A nanobody against a PncC family amidohydrolase, one mutation at a time

The target is a PncC family amidohydrolase from Gammaproteobacteria, and the sequence used here may be only one domain of it. Enzymes of this family are best known for removing an amide group from nicotinamide mononucleotide. The binder is a nanobody, a single antibody domain of 117 residues that usually meets its target through three loops, CDR1, CDR2 and CDR3. Both chains are numbered sequentially from their first residue. Every structure and every binding outcome described below was computed, and none was measured in a laboratory.

Target sequence: MDERELNRVVEFMTEQQLVMATAESCTAGLIVSELVSIPGTGQLLDSGLVVYSPEAKQRYLDIDDSLFEQYSLTSEVIARAMAQGALNNTHATVTLANTGVAGPAAGDDGTPVGTVCFAWGFRFDSGDIVLSETRRFDGDRNEVRMAAAHYALNRISDYHRQASQSSQAS

Starting nanobody: QVQLQESGGGLVQAGGSLRLSCAASGSTSGINVMGWYRQAPGKQRELVAVIAKQMTYLADSVKGRFTISRDNAKNTVYLQMDSLRPEDTAVYYCNALPKGNKDGAYWGQGTQVTVSS

Predicted structure:
Amino acid sequence: MDERELNRVVEFMTEQQLVMATAESCTAGLIVSELVSIPGTGQLLDSGLVVYSPEAKQRYLDIDDSLFEQYSLTSEVIARAMAQGALNNTHATVTLANTGVAGPAAGDDGTPVGTVCFAWGFRFDSGDIVLSETRRFDGDRNEVRMAAAHYALNRISDYHRQASQSSQAS
Amino acid sequence: QVQLQESGGGLVQAGGSLRLSCAASGSTSGINVMGWYRQAPGKQRELVAVIAKQMTYLADSVKGRFTISRDNAKNTVYLQMDSLRPEDTAVYYCNALPKGNKDGAYWGQGTQVTVSS
């Protein structure tokens, strides 16, 4: 991630007084690693949770295990459950979650390589709002993982503005 | 044993609204996840919405038009359907997922929603 892009994310989070937690599967800590590459960002971070297995997602994010029997691990249902679980189990005001198929093998359900499901959780005084999105990235396993981490960070400002407007409208 | 009863379906003109209800009865204490699915003629059943604990999900085709909510006191889940389109015409099914998923999902019998142009 280009330092100018990352600085814009840091400035936005500082301005909005956001404190981040992550619930990462395929990015496996890359989101936190990118954020903290900028000095002084420790105050913007609550925690980074790497929750690779379904059991870890259940244990650390309090996700109902029946979701894993009904829905693909690579789905927005699971990503949204991860983002909300992070909001509930940390002090964060913004949570970034992902689950995806970085490759080289496709997902067990046939989900194409490069597919990543994301969720962004936001805590407002009026309640929590979770937004989600599915993207497919080109490249090898590590290119997909890095692109996903950058995408998750770059969408914070737009999705925070969107969620803030929805919060005020309700 | 859990029984699910959908209600609120019917005929409505495009742009109109309907509110579907799914009432759960029986041994409901282990049910934390409920969902809405729909099946149009000649098509496969598709996911519309999920509600669990503090998480909700809406399929892309219905985002901004449908809302899912839950009344735990009544063991009832609602699907508020606004700005209905003819392509929303389908049989709508409720399901419930038991904790631990030992018995598989429980399904309602479905309610018909028909949206006329």

The site on the target is mostly helical, with nearby loop and strand residues. It mixes acids (D62, D64, D65, E69, E76) with greasy or aromatic residues (L67, Y71, V77, A81), and with R80, Q84 and N88, which offer charge and polarity. In the starting model, CDR2 of the nanobody did much of the work. V50 packed against target Y71, M55 against L67, R80 and A81, and Y57 against E76, V77 and R80, while the backbone of T56 hydrogen-bonded to R80. CDR1 added N32 and V33 near D64, and CDR3 added L97 against S66 and Q70. The framework contributed too: Y37 hydrogen-bonded to Q70 and Y71, L47 packed on Y71, and K63 formed a salt bridge with E76.

The first variant was V50G/Y57L/G100S. In the starting design, V50 packed on target Y71, Y57 packed on E76, V77 and R80, and the backbone of G100 in CDR3 hydrogen-bonded to D65. The variant ranked far lower, so the starting design remained the working design. The model did not settle on a pose that could be trusted, so no new contacts can be read. Two packing side chains had been cut down at once, which may have weakened the CDR2 surface, but the three mutations cannot be separated.

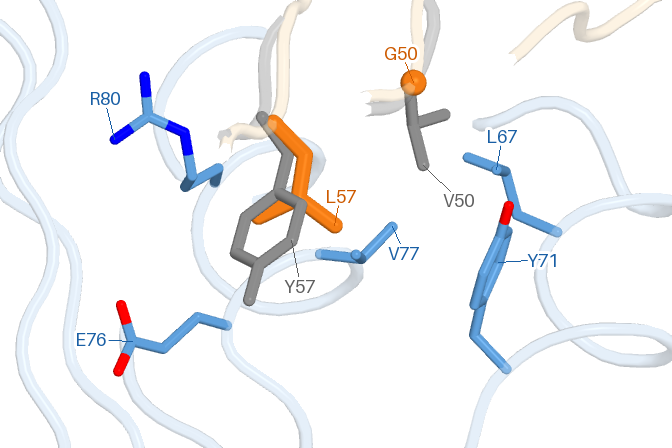
Close-up of V50G and Y57L laid onto the earlier design's pose, with old side chains in gray, new ones in orange and target residues L67, Y71, E76, V77 and R80 in blue. Dashes in these pictures mark polar contacts in a single prediction; a bond that most other predictions lack is treated as absent in the text.

V50I changed the same CDR2 position alone, adding a single carbon to the side chain that packed on target Y71. This mutation is expected to hurt binding badly, and the working design was kept. Its predicted pose was too uncertain to show where I50 would sit. Since isoleucine is as greasy as valine, the likelier problem is its extra size.

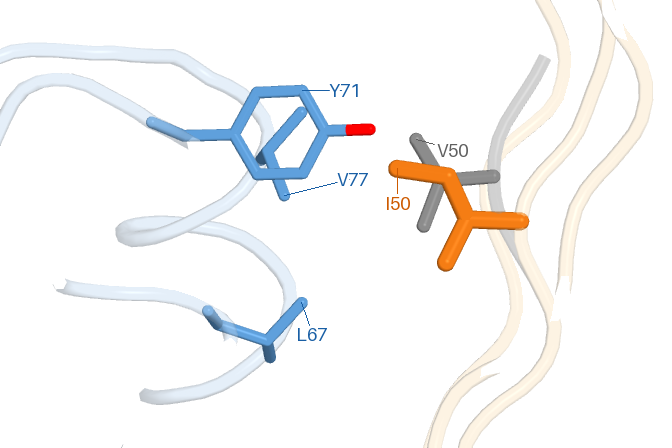
Close-up of V50I with target residues L67, Y71 and V77.

V50L/Q54E again enlarged the side chain facing Y71, and also altered Q54, a CDR2 residue that packed on target Q84 and hydrogen-bonded to N88. The variant ranked lower, though not as drastically as the two before it, and was not carried forward. No reliable contacts emerged for L50 or E54. Glutamate brings a negative charge to a region that includes the target acid D128, which may be unfavorable, but the leucine could equally be at fault.

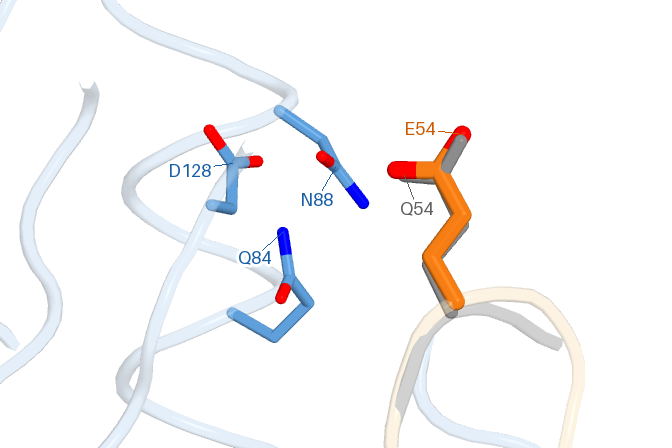
Close-up of Q54E with target residues Q84, N88 and D128.

Y57V/A105F paired a CDR2 mutation with one in CDR3. Y57 packed on target E76, V77 and R80, whereas A105 made only slight contact with Q70. Predicted binding was far worse, and the working design did not change. The model gave no dependable position for either new side chain. Valine offers much less surface than tyrosine and no aromatic ring, a plausible cause, although the bulky F105 may have contributed.

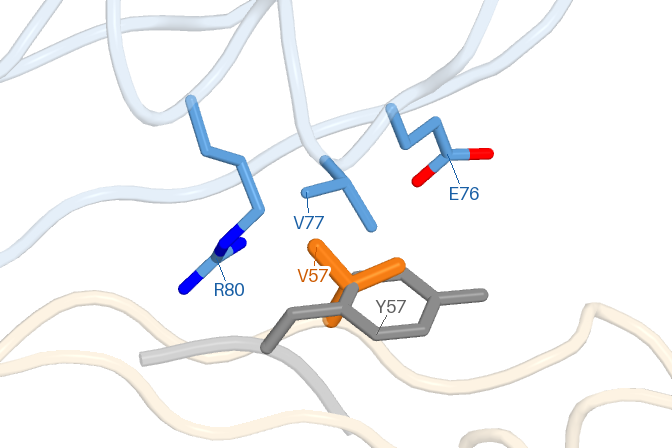
Close-up of Y57V with target residues E76, V77 and R80.

Y57W tested the position by itself, keeping an aromatic ring where Y57 had met E76, V77 and R80. The variant ranked far below the working design, which stayed in place. Again the modelled pose was not firm enough to interpret. Tryptophan is larger than tyrosine and lacks its hydroxyl group, so an aromatic ring alone is probably not enough here.

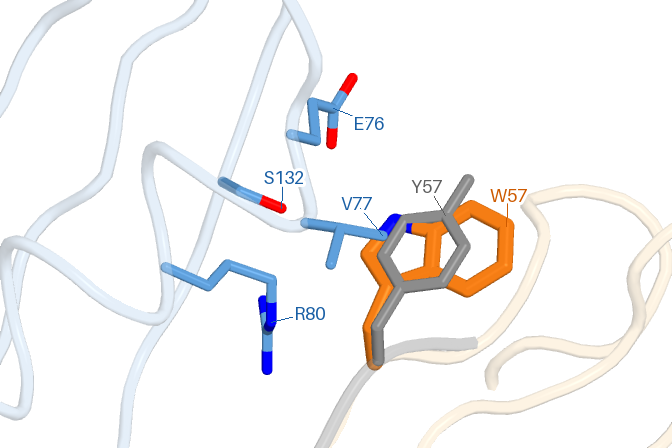
Close-up of Y57W with target residues E76, V77, R80 and S132.

Y57P, also a single mutation, replaced the same tyrosine with a small, rigid residue. It is expected to hurt binding severely, and it was set aside. There was no trustworthy arrangement from which to read P57's contacts. Proline lacks the aromatic surface that Y57 laid against E76, V77 and R80, and that loss is a likely part of the reason.

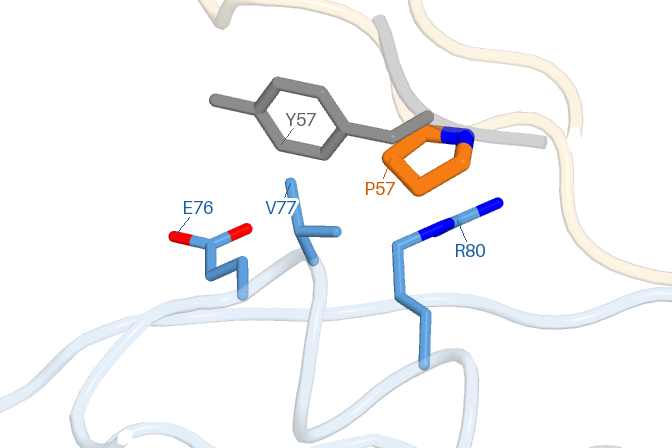
Close-up of Y57P laid onto the earlier design's pose, with target residues E76, V77 and R80.

Q54S/N95M combined a shorter polar residue in CDR2 with a greasy one in CDR3. Q54 packed on target Q84 and hydrogen-bonded to N88, while N95 only grazed Q70. The variant ranked higher and became the working design. S54 kept both the packing on Q84 and the hydrogen bond to N88, M95 lightly met Y71, and the binder's N101 lost its packing on E69. A small polar side chain seems able to serve at position 54, but the pair does not show which mutation brought the gain.

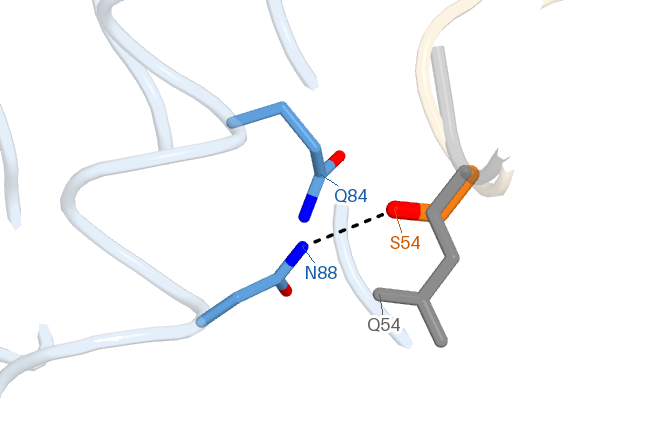
Close-up of Q54S with target residues Q84 and N88.

T56S/L97Y/G100A was built on that new working design. The backbones of T56 and G100 hydrogen-bonded to target R80 and D65 respectively, and the side chain of L97 packed on S66 and Q70. Predicted binding fell a long way, and the variant was dropped. None of the three new residues could be placed with confidence. Tyrosine is bulkier and more polar than leucine, which may not suit the spot L97 filled, but the other two mutations could also be responsible.

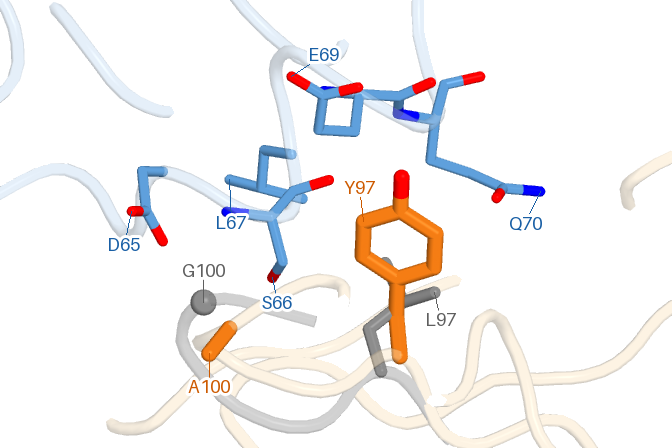
Close-up of L97Y and G100A laid onto the earlier design's pose, with target residues D65, S66, L67, E69 and Q70.

N32Y/K53R/M55W touched CDR1 and CDR2 together. N32 hydrogen-bonded to target D64 and packed on it, K53 formed a salt bridge with D62, and M55 packed on R80, A81 and Q84. The variant ranked far lower, leaving the working design as it was. The model could not fix the new contacts. Because K53R preserves the positive charge, the two large aromatic residues are the more likely source of trouble, though nothing here isolates them.

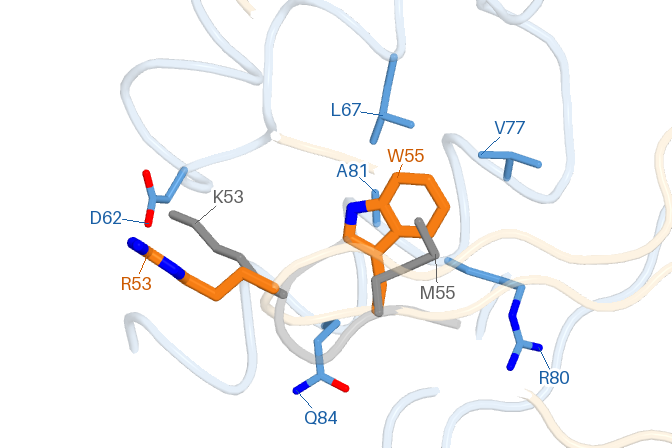
Close-up of K53R and M55W laid onto the earlier design's pose, with target residues D62, L67, V77, R80, A81 and Q84.

K53G removed the whole side chain of K53, including the charge that formed a salt bridge with target D62. This variant is expected to help, and it replaced the working design. G53 had no lasting contact with the target. The contacts therefore do not explain the gain; they suggest only that the salt bridge was not needed.

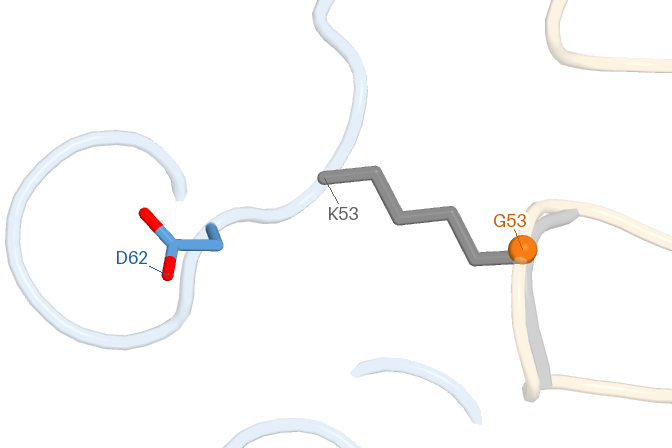
Close-up of K53G with target residue D62.

N32R/V50I/M55L put a positive charge in CDR1 near D64 and adjusted two greasy CDR2 residues. Before the change, N32 hydrogen-bonded to D64, V50 packed on Y71, and M55 packed on R80, A81 and Q84. Predicted binding was much poorer, so the variant went no further. Its contacts remained unresolved. V50I had also done badly alone, so it is a reasonable suspect, while the effects of N32R and M55L stay unknown.

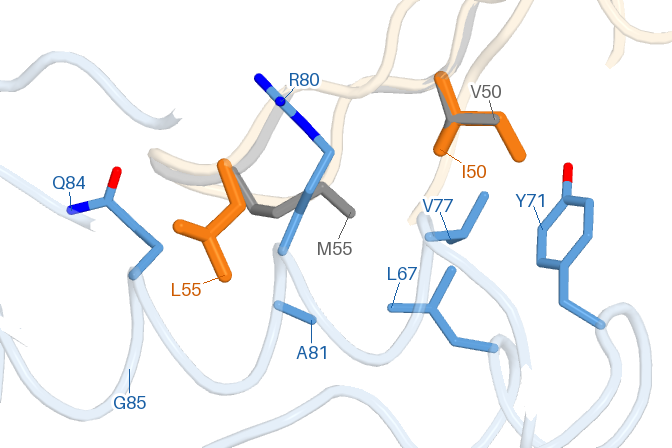
Close-up of V50I and M55L laid onto the earlier design's pose, with target residues L67, Y71, V77, R80, A81, Q84 and G85.

N32V examined the CDR1 position alone, exchanging the asparagine that hydrogen-bonded to target D64 for a greasy residue. The variant ranked far lower, and the working design held. No pose was secure enough to show what V32 would touch. A branched, greasy side chain beside a charged acid is a plausible mismatch.

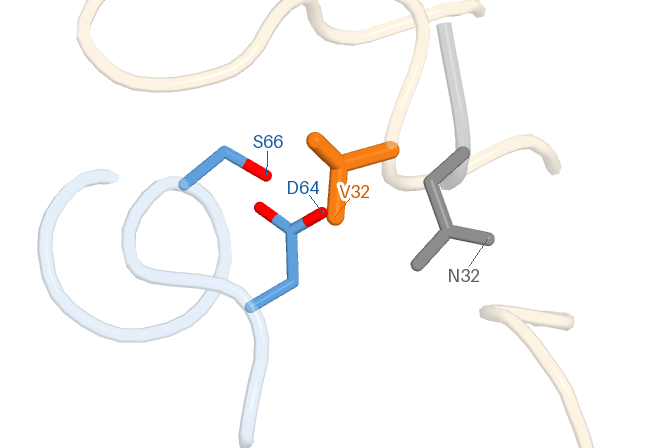
Close-up of N32V laid onto the earlier design's pose, with target residues D64 and S66.

V33F/S54K changed one residue in CDR1 and one in CDR2. V33 packed on target D64 and L67, and S54 packed on Q84 and hydrogen-bonded to N88. Together the mutations are expected to hurt binding greatly, and neither was kept. The model left both new side chains without a believable placement. Phenylalanine is much larger than valine and may not fit against D64 and L67, but the lysine cannot be cleared.

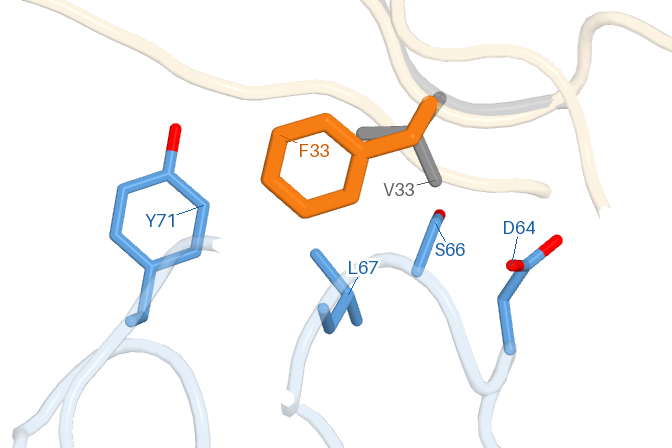
Close-up of V33F laid onto the earlier design's pose, with target residues D64, S66, L67 and Y71.

A52E/S54T altered two CDR2 residues. A52 made only minor contact with target L67, while S54 packed on Q84 and hydrogen-bonded to N88. The variant ranked far below the working design and was not adopted. The nanobody was modelled in a different pose, where the side chain of E52 hydrogen-bonded to the backbone of G40 and T54 had no stable contact. Adding a charged side chain at position 52 may have favored that shift, but S54T changed at the same time.

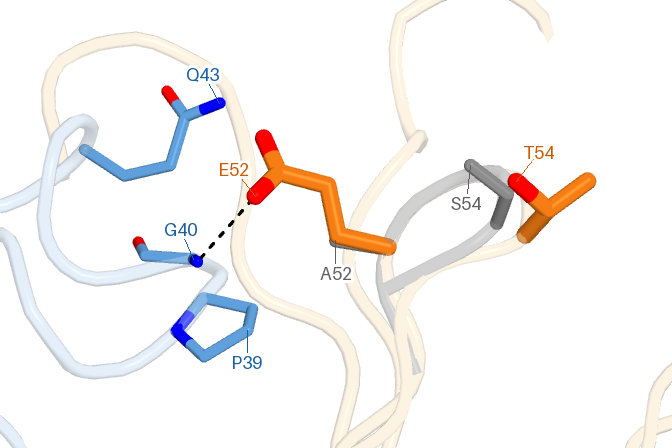
Close-up of A52E and S54T with the earlier binder laid onto the variant's pose, and target residues P39, G40 and Q43.

N32G/S54R/P98S spanned all three CDRs. N32 hydrogen-bonded to target D64, S54 packed on Q84 and hydrogen-bonded to N88, and P98 just brushed S66. The variant ranked higher and became the working design. R54 kept the contacts with Q84 and N88 and gained a salt bridge with D128, despite lying near the like-charged R123. G32 and S98 made only faint contact with D64 and S66. The new salt bridge is a likely contributor, but the three mutations were not tested apart.

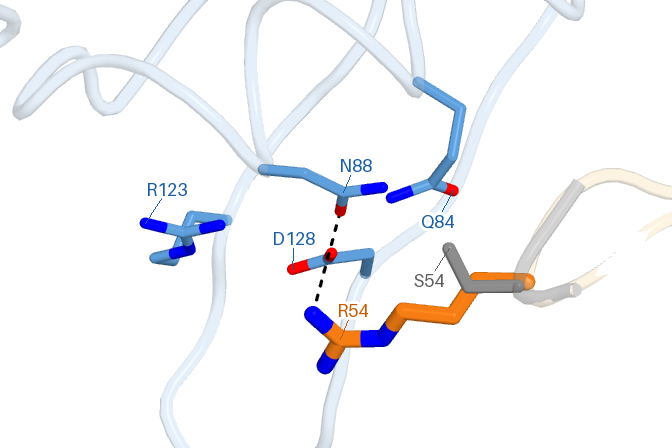
Close-up of S54R with target residues Q84, N88, R123 and D128.

That last variant was the best design overall, and it ranked far higher than the starting nanobody. It carries five changes from the start: N32G, K53G, Q54R, N95M and P98S.

Final nanobody: QVQLQESGGGLVQAGGSLRLSCAASGSTSGIGVMGWYRQAPGKQRELVAVIAGRMTYLADSVKGRFTISRDNAKNTVYLQMDSLRPEDTAVYYCMALSKGNKDGAYWGQGTQVTVSS

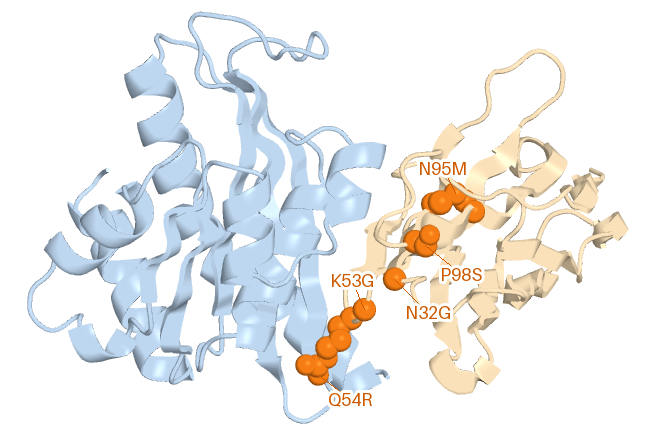
The whole final complex, with the target in pale blue, the binder in pale orange and the side chains that differ from the start as orange spheres.

What does this target want from a binder? The predictions favor a compact greasy residue at binder position 50, against target Y71: valine was kept, isoleucine alone did badly, and glycine and leucine failed in combinations. They favor tyrosine at position 57, where valine, leucine, tryptophan and proline all appeared in variants that ranked far lower, the last two as single mutations. V33, M55 and L97 carry further greasy packing and are best left alone, although their replacements were tried only alongside other mutations. The backbone hydrogen bond from T56 to R80 and the framework contacts of Y37, L47 and K63 also persisted in the final model.

Position 54 favors a polar side chain that can reach Q84 and N88, and arginine may add a useful salt bridge with D128. Positive charge alone is no guarantee, since lysine appeared there in a failed pair. At position 32, valine is best avoided; glycine was accepted in a successful combination, so the hydrogen bond to D64 does not seem essential. Position 53 does not need its lysine, and glycine is predicted to be better. Above all, the predictions favor preserving the packing around Y71, V77 and R80 while adjusting polar contacts at its edge.